# Fitting a minibinder to a phosphopantetheine-binding protein

The binder covered a surface of short helices and connecting loops, where hydrophobic side chains lay among polar and acidic ones. This surface belonged to a phosphopantetheine-binding protein from Streptomyces sp. MUSC 14, and the binder was a 94-residue minibinder.

Target sequence: MNWDKRFEELLREYLPFLGADVPLEDDTDLRVSGLDSLGAVELLGSLEGAYGIHFVDDVLTLDTFATPAALWQTMTRLQQKKAA

Starting binder: SADRRRFLRYYELPKQQEFDLDYVVNFLKKLYEEWGESEEEFVVTVTAFALGYLMKRGESYEDIVKEIHEIFKNRLGLDVSEEEIKEIIKEALQ

Backbone model:
């Protein structure tokens, strides 16, 4: 997946169990990597601020926050919708 | 305690970022339902976030407790009394 460095840096802030030397992969399990409810709410707010997007109710799902690829794909879709 | 630390982090969150209360409560409900948090943890989390949010808006403590009770009752379908809410806040902020 072609996410930018800003996305990876923000996401890693909320993954305390993912070692700094471990690559962030498309299928990295965010929950296993330490994302909890507090981290998810903080990550939500940080991403909305950084990318100028709003996660509407139909994309606020476990699937969206399951992996970096799922989260990035949702963000890209929301950015395209806003940029139009 | 761990509960107190969890409370304080959620309590501080609305002071650090702009949120919509209903939006965050709905997200927390989804996480509670899907990530297997205990009802007790969920109740503490919602109480802490709502308290921090409503205090930032300048509402009185009594009105805040009533609003939190209404959130549990009307939005979340949970029977959490005003007395329980006051005890949660007291234990966290003592």
């Amino acid at each position: 997946m072609n996410w930018d460095k800003r996305f990876e840096e923000l996401l890693r802030e909320y993954l305390p169990f993912l070692g700094a030397d471990v690559p962030l992969e498309d299928d990295t399990d965010l929950r296993v990597s330490g994302l909890d409810s507090l981290g998810a709410v903080e990550l939500l707010g940080s991403l909305e601020g950084a990318y100028g997007i709003h996660f509407v109710d139909d994309v606020l799902t476990l699937d969206t926050f399951a992996t970096p690829a799922a989260l990035w794909q949702t963000m890209t879709r929301l950015q395209q919708k806003k940029a139009a | 305690s761990a509960d107190r630390r969890r409370f304080l982090r959620y309590y501080e969150l609305p002071k650090q970022q702009e949120f919509d209360l209903d939006y965050v409560v709905n997200f927390l409900k989804k996480l509670y339902e899907e990530w297997g948090e205990s009802e007790e943890e969920f109740v503490v989390t919602v109480t802490a976030f709502a308290l921090g949010y409503l205090m930032k808006r300048g509402e009185s403590y009594e009105d805040i407790v009533k609003e939190i009770h209404e959130i549990f009752k009307n939005r979340l379908g949970l029977d959490v009394s005003e007395e329980e809410i006051k005890e949660i806040i007291k234990e966290a902020l003592q």

All structures and outcomes here came from computer prediction, and none was tested experimentally. Each step altered the best binder so far, called the baseline, and was compared with it.

## Loops and outlying positions

Step 1 was Q17->H, in the loop after the binder's helix 1, where glutamine only grazed target G45. With this substitution, affinity was predicted to increase, and the variant became the baseline. Histidine lay against G45 and hydrogen-bonded to its backbone. Glycine leaves the backbone accessible, which probably suited a flat, polar ring.

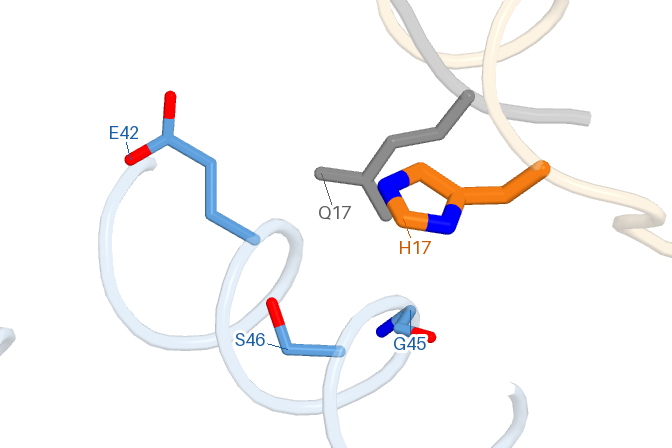
Q17->H near target E42, G45 and S46, with the old side chain gray, the new one orange and the target's residues blue. Dashes in these pictures mark polar contacts in a single prediction; only those that persist from model to model count as bonds in the text.

Step 2, D63->E, lengthened an acidic side chain in binder helix 4 that had no lasting contact with the target. The bottom line was improved predicted binding, so it was kept. Glutamate made no lasting contact either. It favors helices more than aspartate does, but the interface itself offered no explanation.

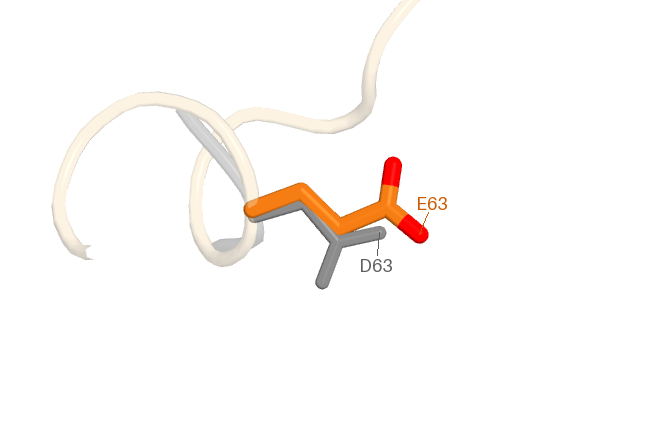
D63->E, with no target residue close enough to be drawn.

Step 3, D20->H, replaced a loop aspartate that brushed target H54. The modelled interface bound better, and this substitution was also carried forward. Histidine had no steady partner at this stage. Removing a negative charge near an acidic surface may have helped, though no contact showed this.

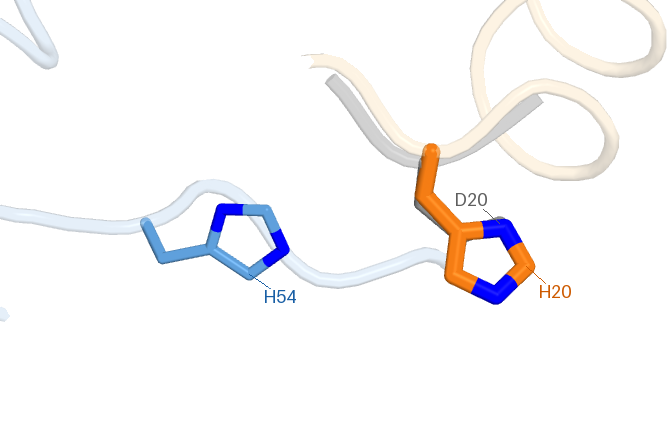
D20->H near target H54.

Step 4, Q94->N, shortened the binder's last residue, which had no stable contact with the target. Its computed effect was to leave binding about as it was, and the baseline stood. Asparagine was equally uninvolved.

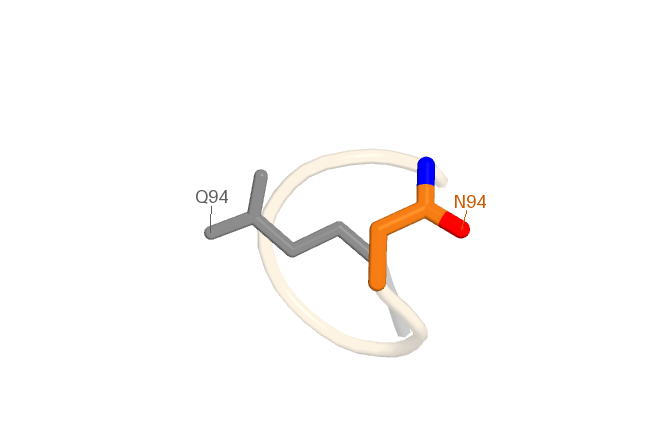
Q94->N, with no target residue within drawing range.

## Helix 2 and the loop leading into it

Step 5, V24->Q, changed a helix 2 valine that rested against target V41. Affinity was expected to decrease, so valine stayed. Glutamine only skimmed target V41, L44 and L60, and binder L28 lost its contact with V41. A polar amide was probably a poor match for this hydrophobic patch.

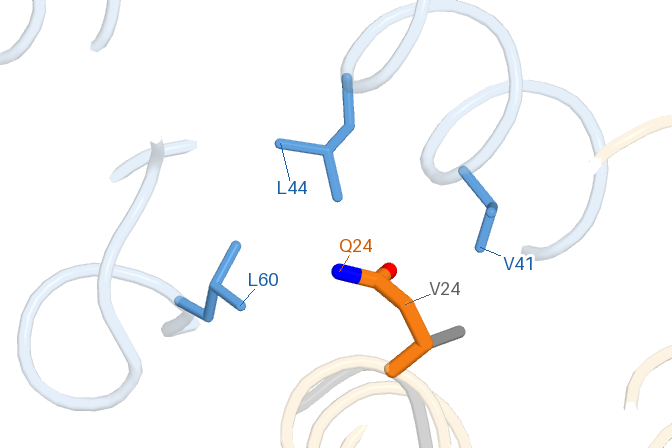
V24->Q among target V41, L44 and L60.

Step 6 combined R9->H/Y23->W/F27->V/L28->N. Binder R9 had touched target L38 and formed a salt bridge with target E42. Binder Y23 had met target V56 and D57, binder F27 target A40, L60 and F65, and binder L28 target V41. The verdict was much poorer predicted binding, and the set was dropped. The variant could not be placed reliably on the target. Losing both a charge pair and hydrophobic packing was a plausible cause, but no single substitution could be blamed.

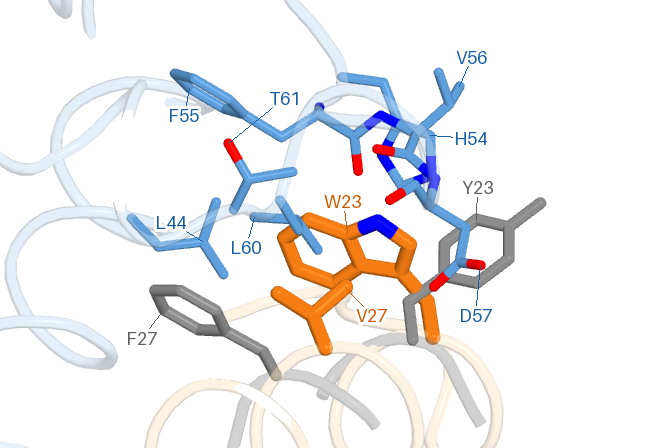
Y23->W/F27->V laid onto the earlier design's pose, near target L44, V56, D57 and L60.

Step 7, F19->L, replaced a loop ring that lay against target V41, L44 and G45. In the model this variant bound far worse, and phenylalanine was retained. Leucine still reached L44 and G45, but both it and binder V24 lost V41. Hydrophobicity alone seemed insufficient without the ring's breadth.

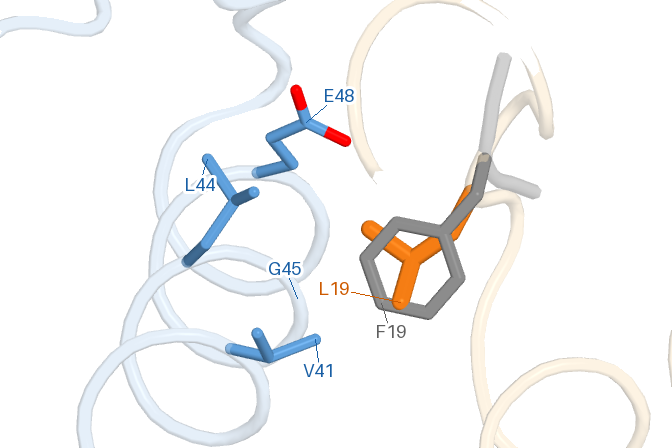
F19->L beside target V41, L44, G45 and E48.

Step 8, E18->G, removed a loop side chain that lightly touched target E48 and H54. What this did to predicted binding was weaken it sharply, and it was discarded. Glycine still grazed H54, while binder V24 again lost target V41. Such faint contacts hardly explained the drop, but glycine may have loosened the loop carrying binder H17 and F19.

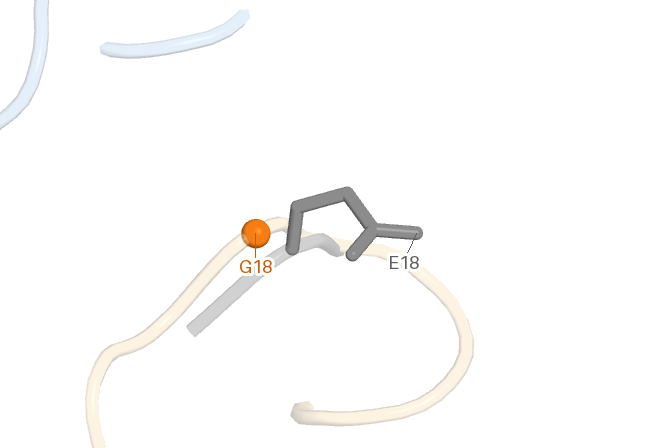
E18->G, with no target residue near enough to appear.

## Around the target's S37 and L62

Step 9 was L13->A/L31->H/E63->D/R75->Q. Binder L13 had packed against target V41 and E42, and binder L31 against target S37 and L62, while the two helix 4 residues had no steady partners. Affinity was predicted to fall steeply, so the baseline was unchanged. No dependable binding arrangement emerged. Losing the leucines may have mattered, but the set also undid step 2, and the effects could not be separated.

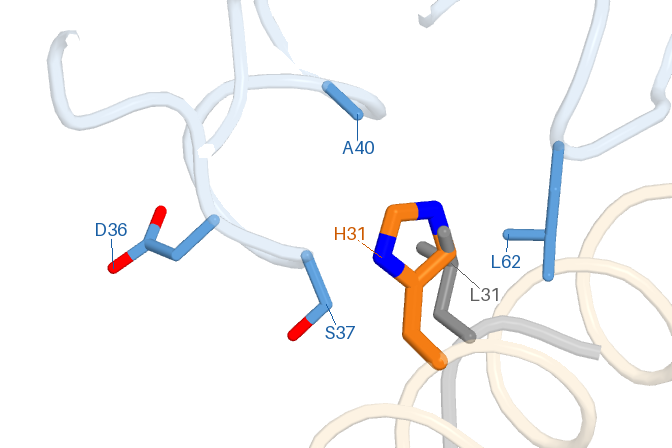
L31->H near target D36, S37, A40 and L62.

Step 10 was R6->N/L31->S/E34->D/F49->Y. Binder R6 had formed a salt bridge with target D36 and touched target L38. Binder L31 had contacted target S37 and L62, binder E34 had leaned on that same L62, and binder F49 had grazed target V41. The upshot was far poorer computed binding, and none was kept. The salt bridge vanished, serine scarcely reached its neighbors, and tyrosine made no steady contact, although aspartate still met L62. Binder V24 and L28 also lost target V41, so the damage may have been spread across the interface.

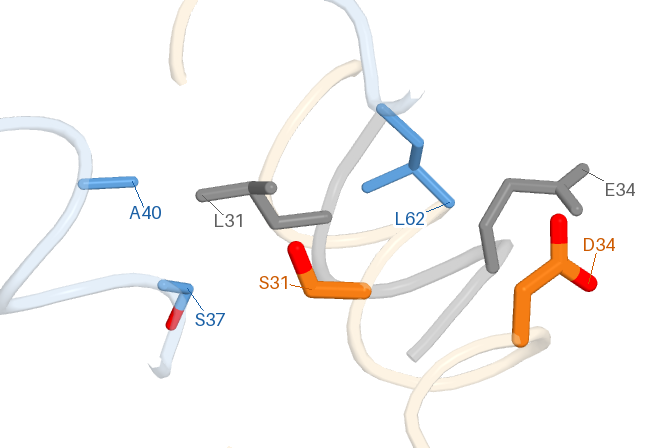
L31->S/E34->D beside target S37, A40 and L62.

Step 11, E37->Q, neutralized a binder loop residue that hydrogen-bonded to target S37. The modelled interface bound much as before, and glutamate stayed. Glutamine only brushed the serine, suggesting that this hydrogen bond contributed little overall.

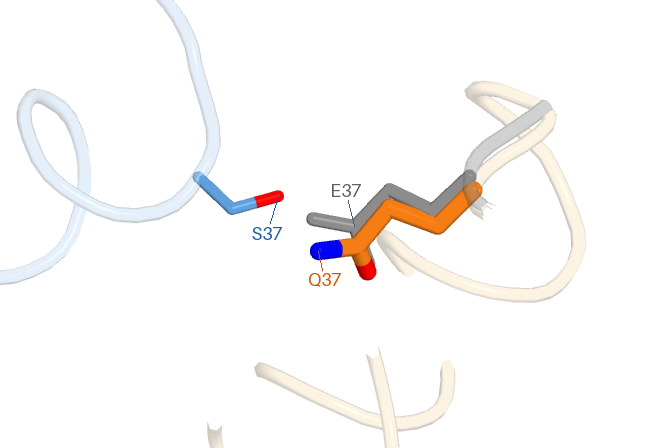
Binder E37->Q beside target S37.

Step 12 was R6->F/Y23->S/K30->E/L31->M. Binder R6 had contacted target D36 and L38, binder Y23 target V56 and D57, and binder L31 target S37 and L62. Binder K30 had hydrogen-bonded to the backbone of target L60. Together the substitutions strengthened predicted binding, and all four entered the baseline.

The binder shifted on the target. Its F6 spread over target D36, S37 and L38, its S23 hydrogen-bonded to target D57, and its E30 to the backbone of target L62. Binder M31 added target D36 to the leucine's contacts. The salt bridges from binder positions 6 and 9 disappeared, so packing and new hydrogen bonds apparently outweighed them, though no one substitution could take the credit.

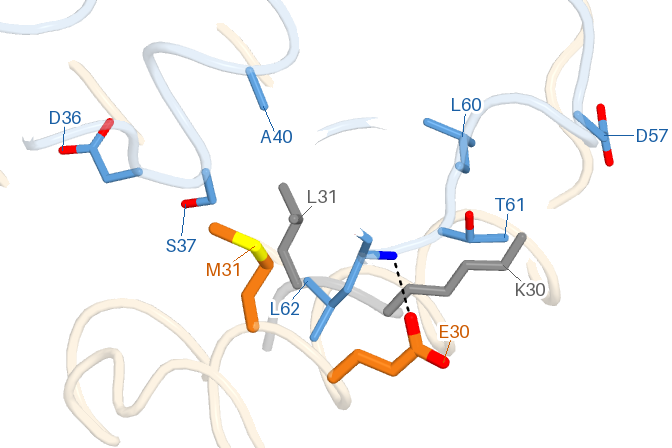
L31->M/K30->E near target D36, S37, L60 and L62.

## Aromatic and polar contacts across the interface

Step 13, Y10->L, replaced a helix 1 tyrosine that packed against target S37 and V41 and hydrogen-bonded to the S37 backbone. Affinity was expected to drop greatly, so tyrosine remained. Leucine touched target L38 and V41, but the binder moved and its F6 lost target D36 and S37. The hydroxyl-bearing ring had probably helped position helix 1.

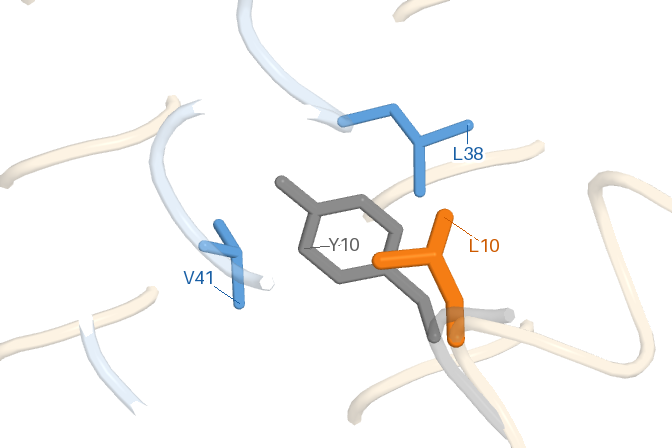
Y10->L near target L38 and V41, with the old binder laid onto the new pose.

Step 14, F27->Q, changed the helix 2 ring nestled among target A40, L60, T61 and F65. The bottom line was much poorer predicted binding, and it was rejected. The model found no convincing placement, as in step 6, which included valine here. This largely nonpolar site seemed to need a large hydrophobic side chain.

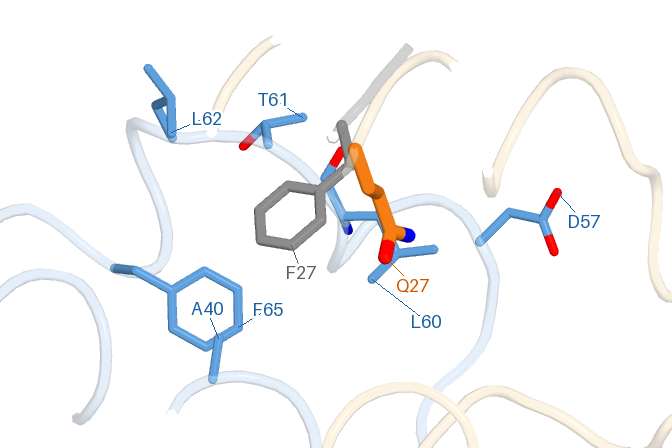
F27->Q laid onto the earlier design's pose, among target A40, L60, T61 and F65.

Step 15, W35->R, altered a binder residue that packed against target R31, L35, L62 and F65, with a backbone hydrogen bond to R31. This interface was computed to bind far worse, and tryptophan stayed. Of those partners, arginine kept only R31. It probably could not replace the broad indole surface, and it brought like charges together.

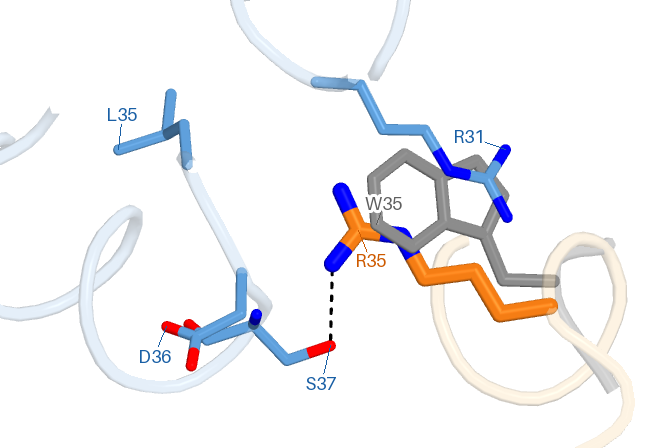
W35->R near target R31, L35, D36 and S37, with the old binder laid onto the new pose.

Step 16, F19->I, changed the loop phenylalanine, which by then lay against target V56, D57 and L60. Its predicted effect was to weaken binding, so it was not kept. Isoleucine merely brushed V56 and D57, and binder L13 lost target V41. Like leucine earlier, it apparently lacked the ring's reach.

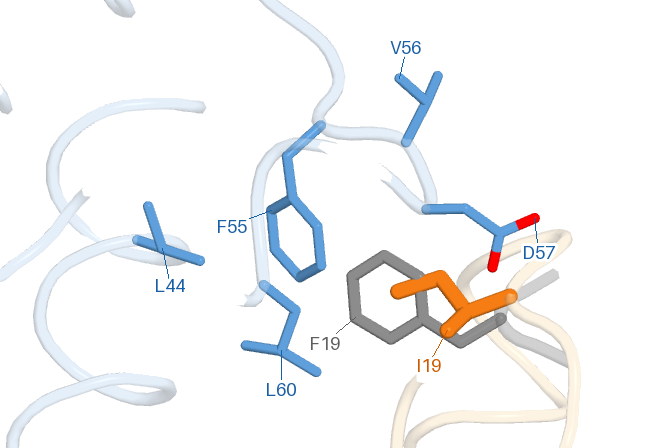
F19->I near target V56, D57 and L60.

Step 17, M31->Y, replaced the binder methionine that contacted target D36, S37 and L62. Affinity was predicted to decrease sharply, and methionine was retained. Tyrosine additionally reached target R31 and A40, but binder F6 lost target D36 and S37. The rigid ring may have crowded a space that leucine and methionine could fit.

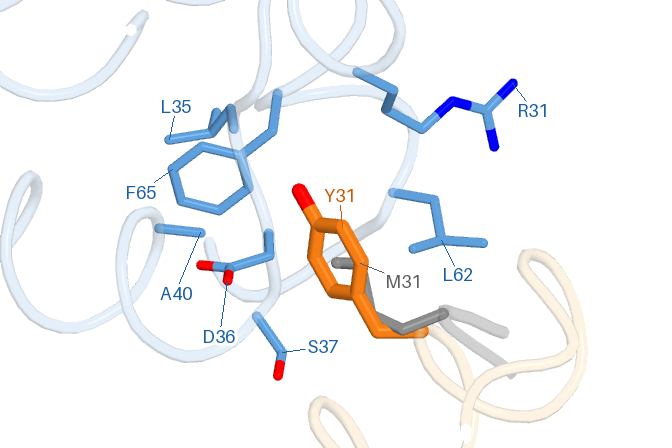
M31->Y among target R31, D36, S37, A40 and L62.

Step 18, E30->S, shortened the binder glutamate that touched target L62 and hydrogen-bonded to its backbone. The result was far poorer modelled binding, and the baseline held. Serine still touched L62, but the hydrogen bond was gone and the binder shifted, loosening helix 1 contacts. Serine was probably too short to reach the backbone, as both lysine and glutamate had done in this loop.

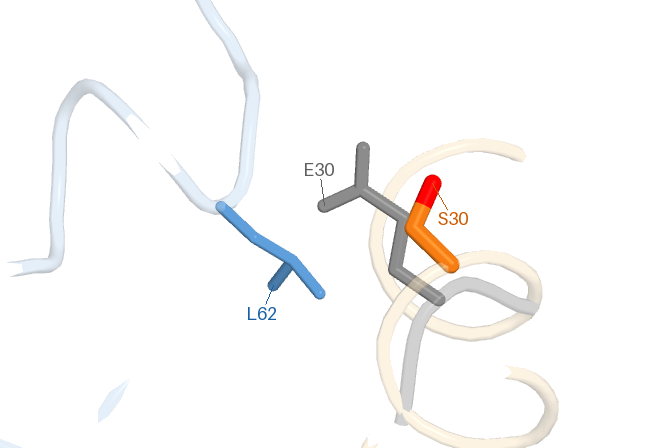
E30->S beside target L62, with the old binder laid onto the new pose.

## The interface as a whole

The best design was the one from step 12, carrying R6->F/Q17->H/D20->H/Y23->S/K30->E/L31->M/D63->E. It was predicted to bind far better than the start, with a confidently modelled interface. In its shifted position, binder H17 hydrogen-bonded to target E48, and binder H20 to target D57.

Final binder: SADRRFFLRYYELPKQHEFHLDSVVNFLKEMYEEWGESEEEFVVTVTAFALGYLMKRGESYEEIVKEIHEIFKNRLGLDVSEEEIKEIIKEALQ

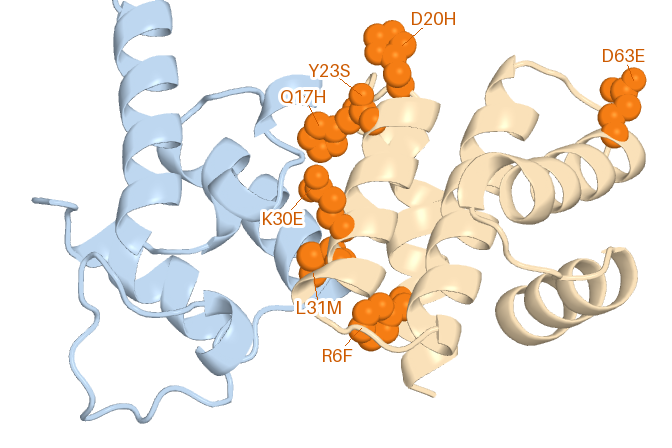
The final complex, with the target pale blue, the binder pale orange and the side chains that differ from the start as orange spheres.

The predictions favored aromatic residues at four binder positions: Y10 against target S37 and V41, F19 against target V56 and L60, F27 among target A40, L60 and F65, and W35 against target R31, L35 and L62. Between target S37 and L62, they favored a flexible hydrophobic residue at binder position 31. Around this core, they favored a long hydrogen-bonding side chain at binder position 30, histidines at 17 and 20, and glutamate at 63. Binder F6 and S23 were supported only as part of a set.

The predictions argued against replacing those four aromatics with aliphatic or polar residues, and against glycine at binder position 18, glutamine at 24 and tyrosine at 31. Overall, they favored well-fitted rings bordered by hydrogen bonds, even at the expense of salt bridges.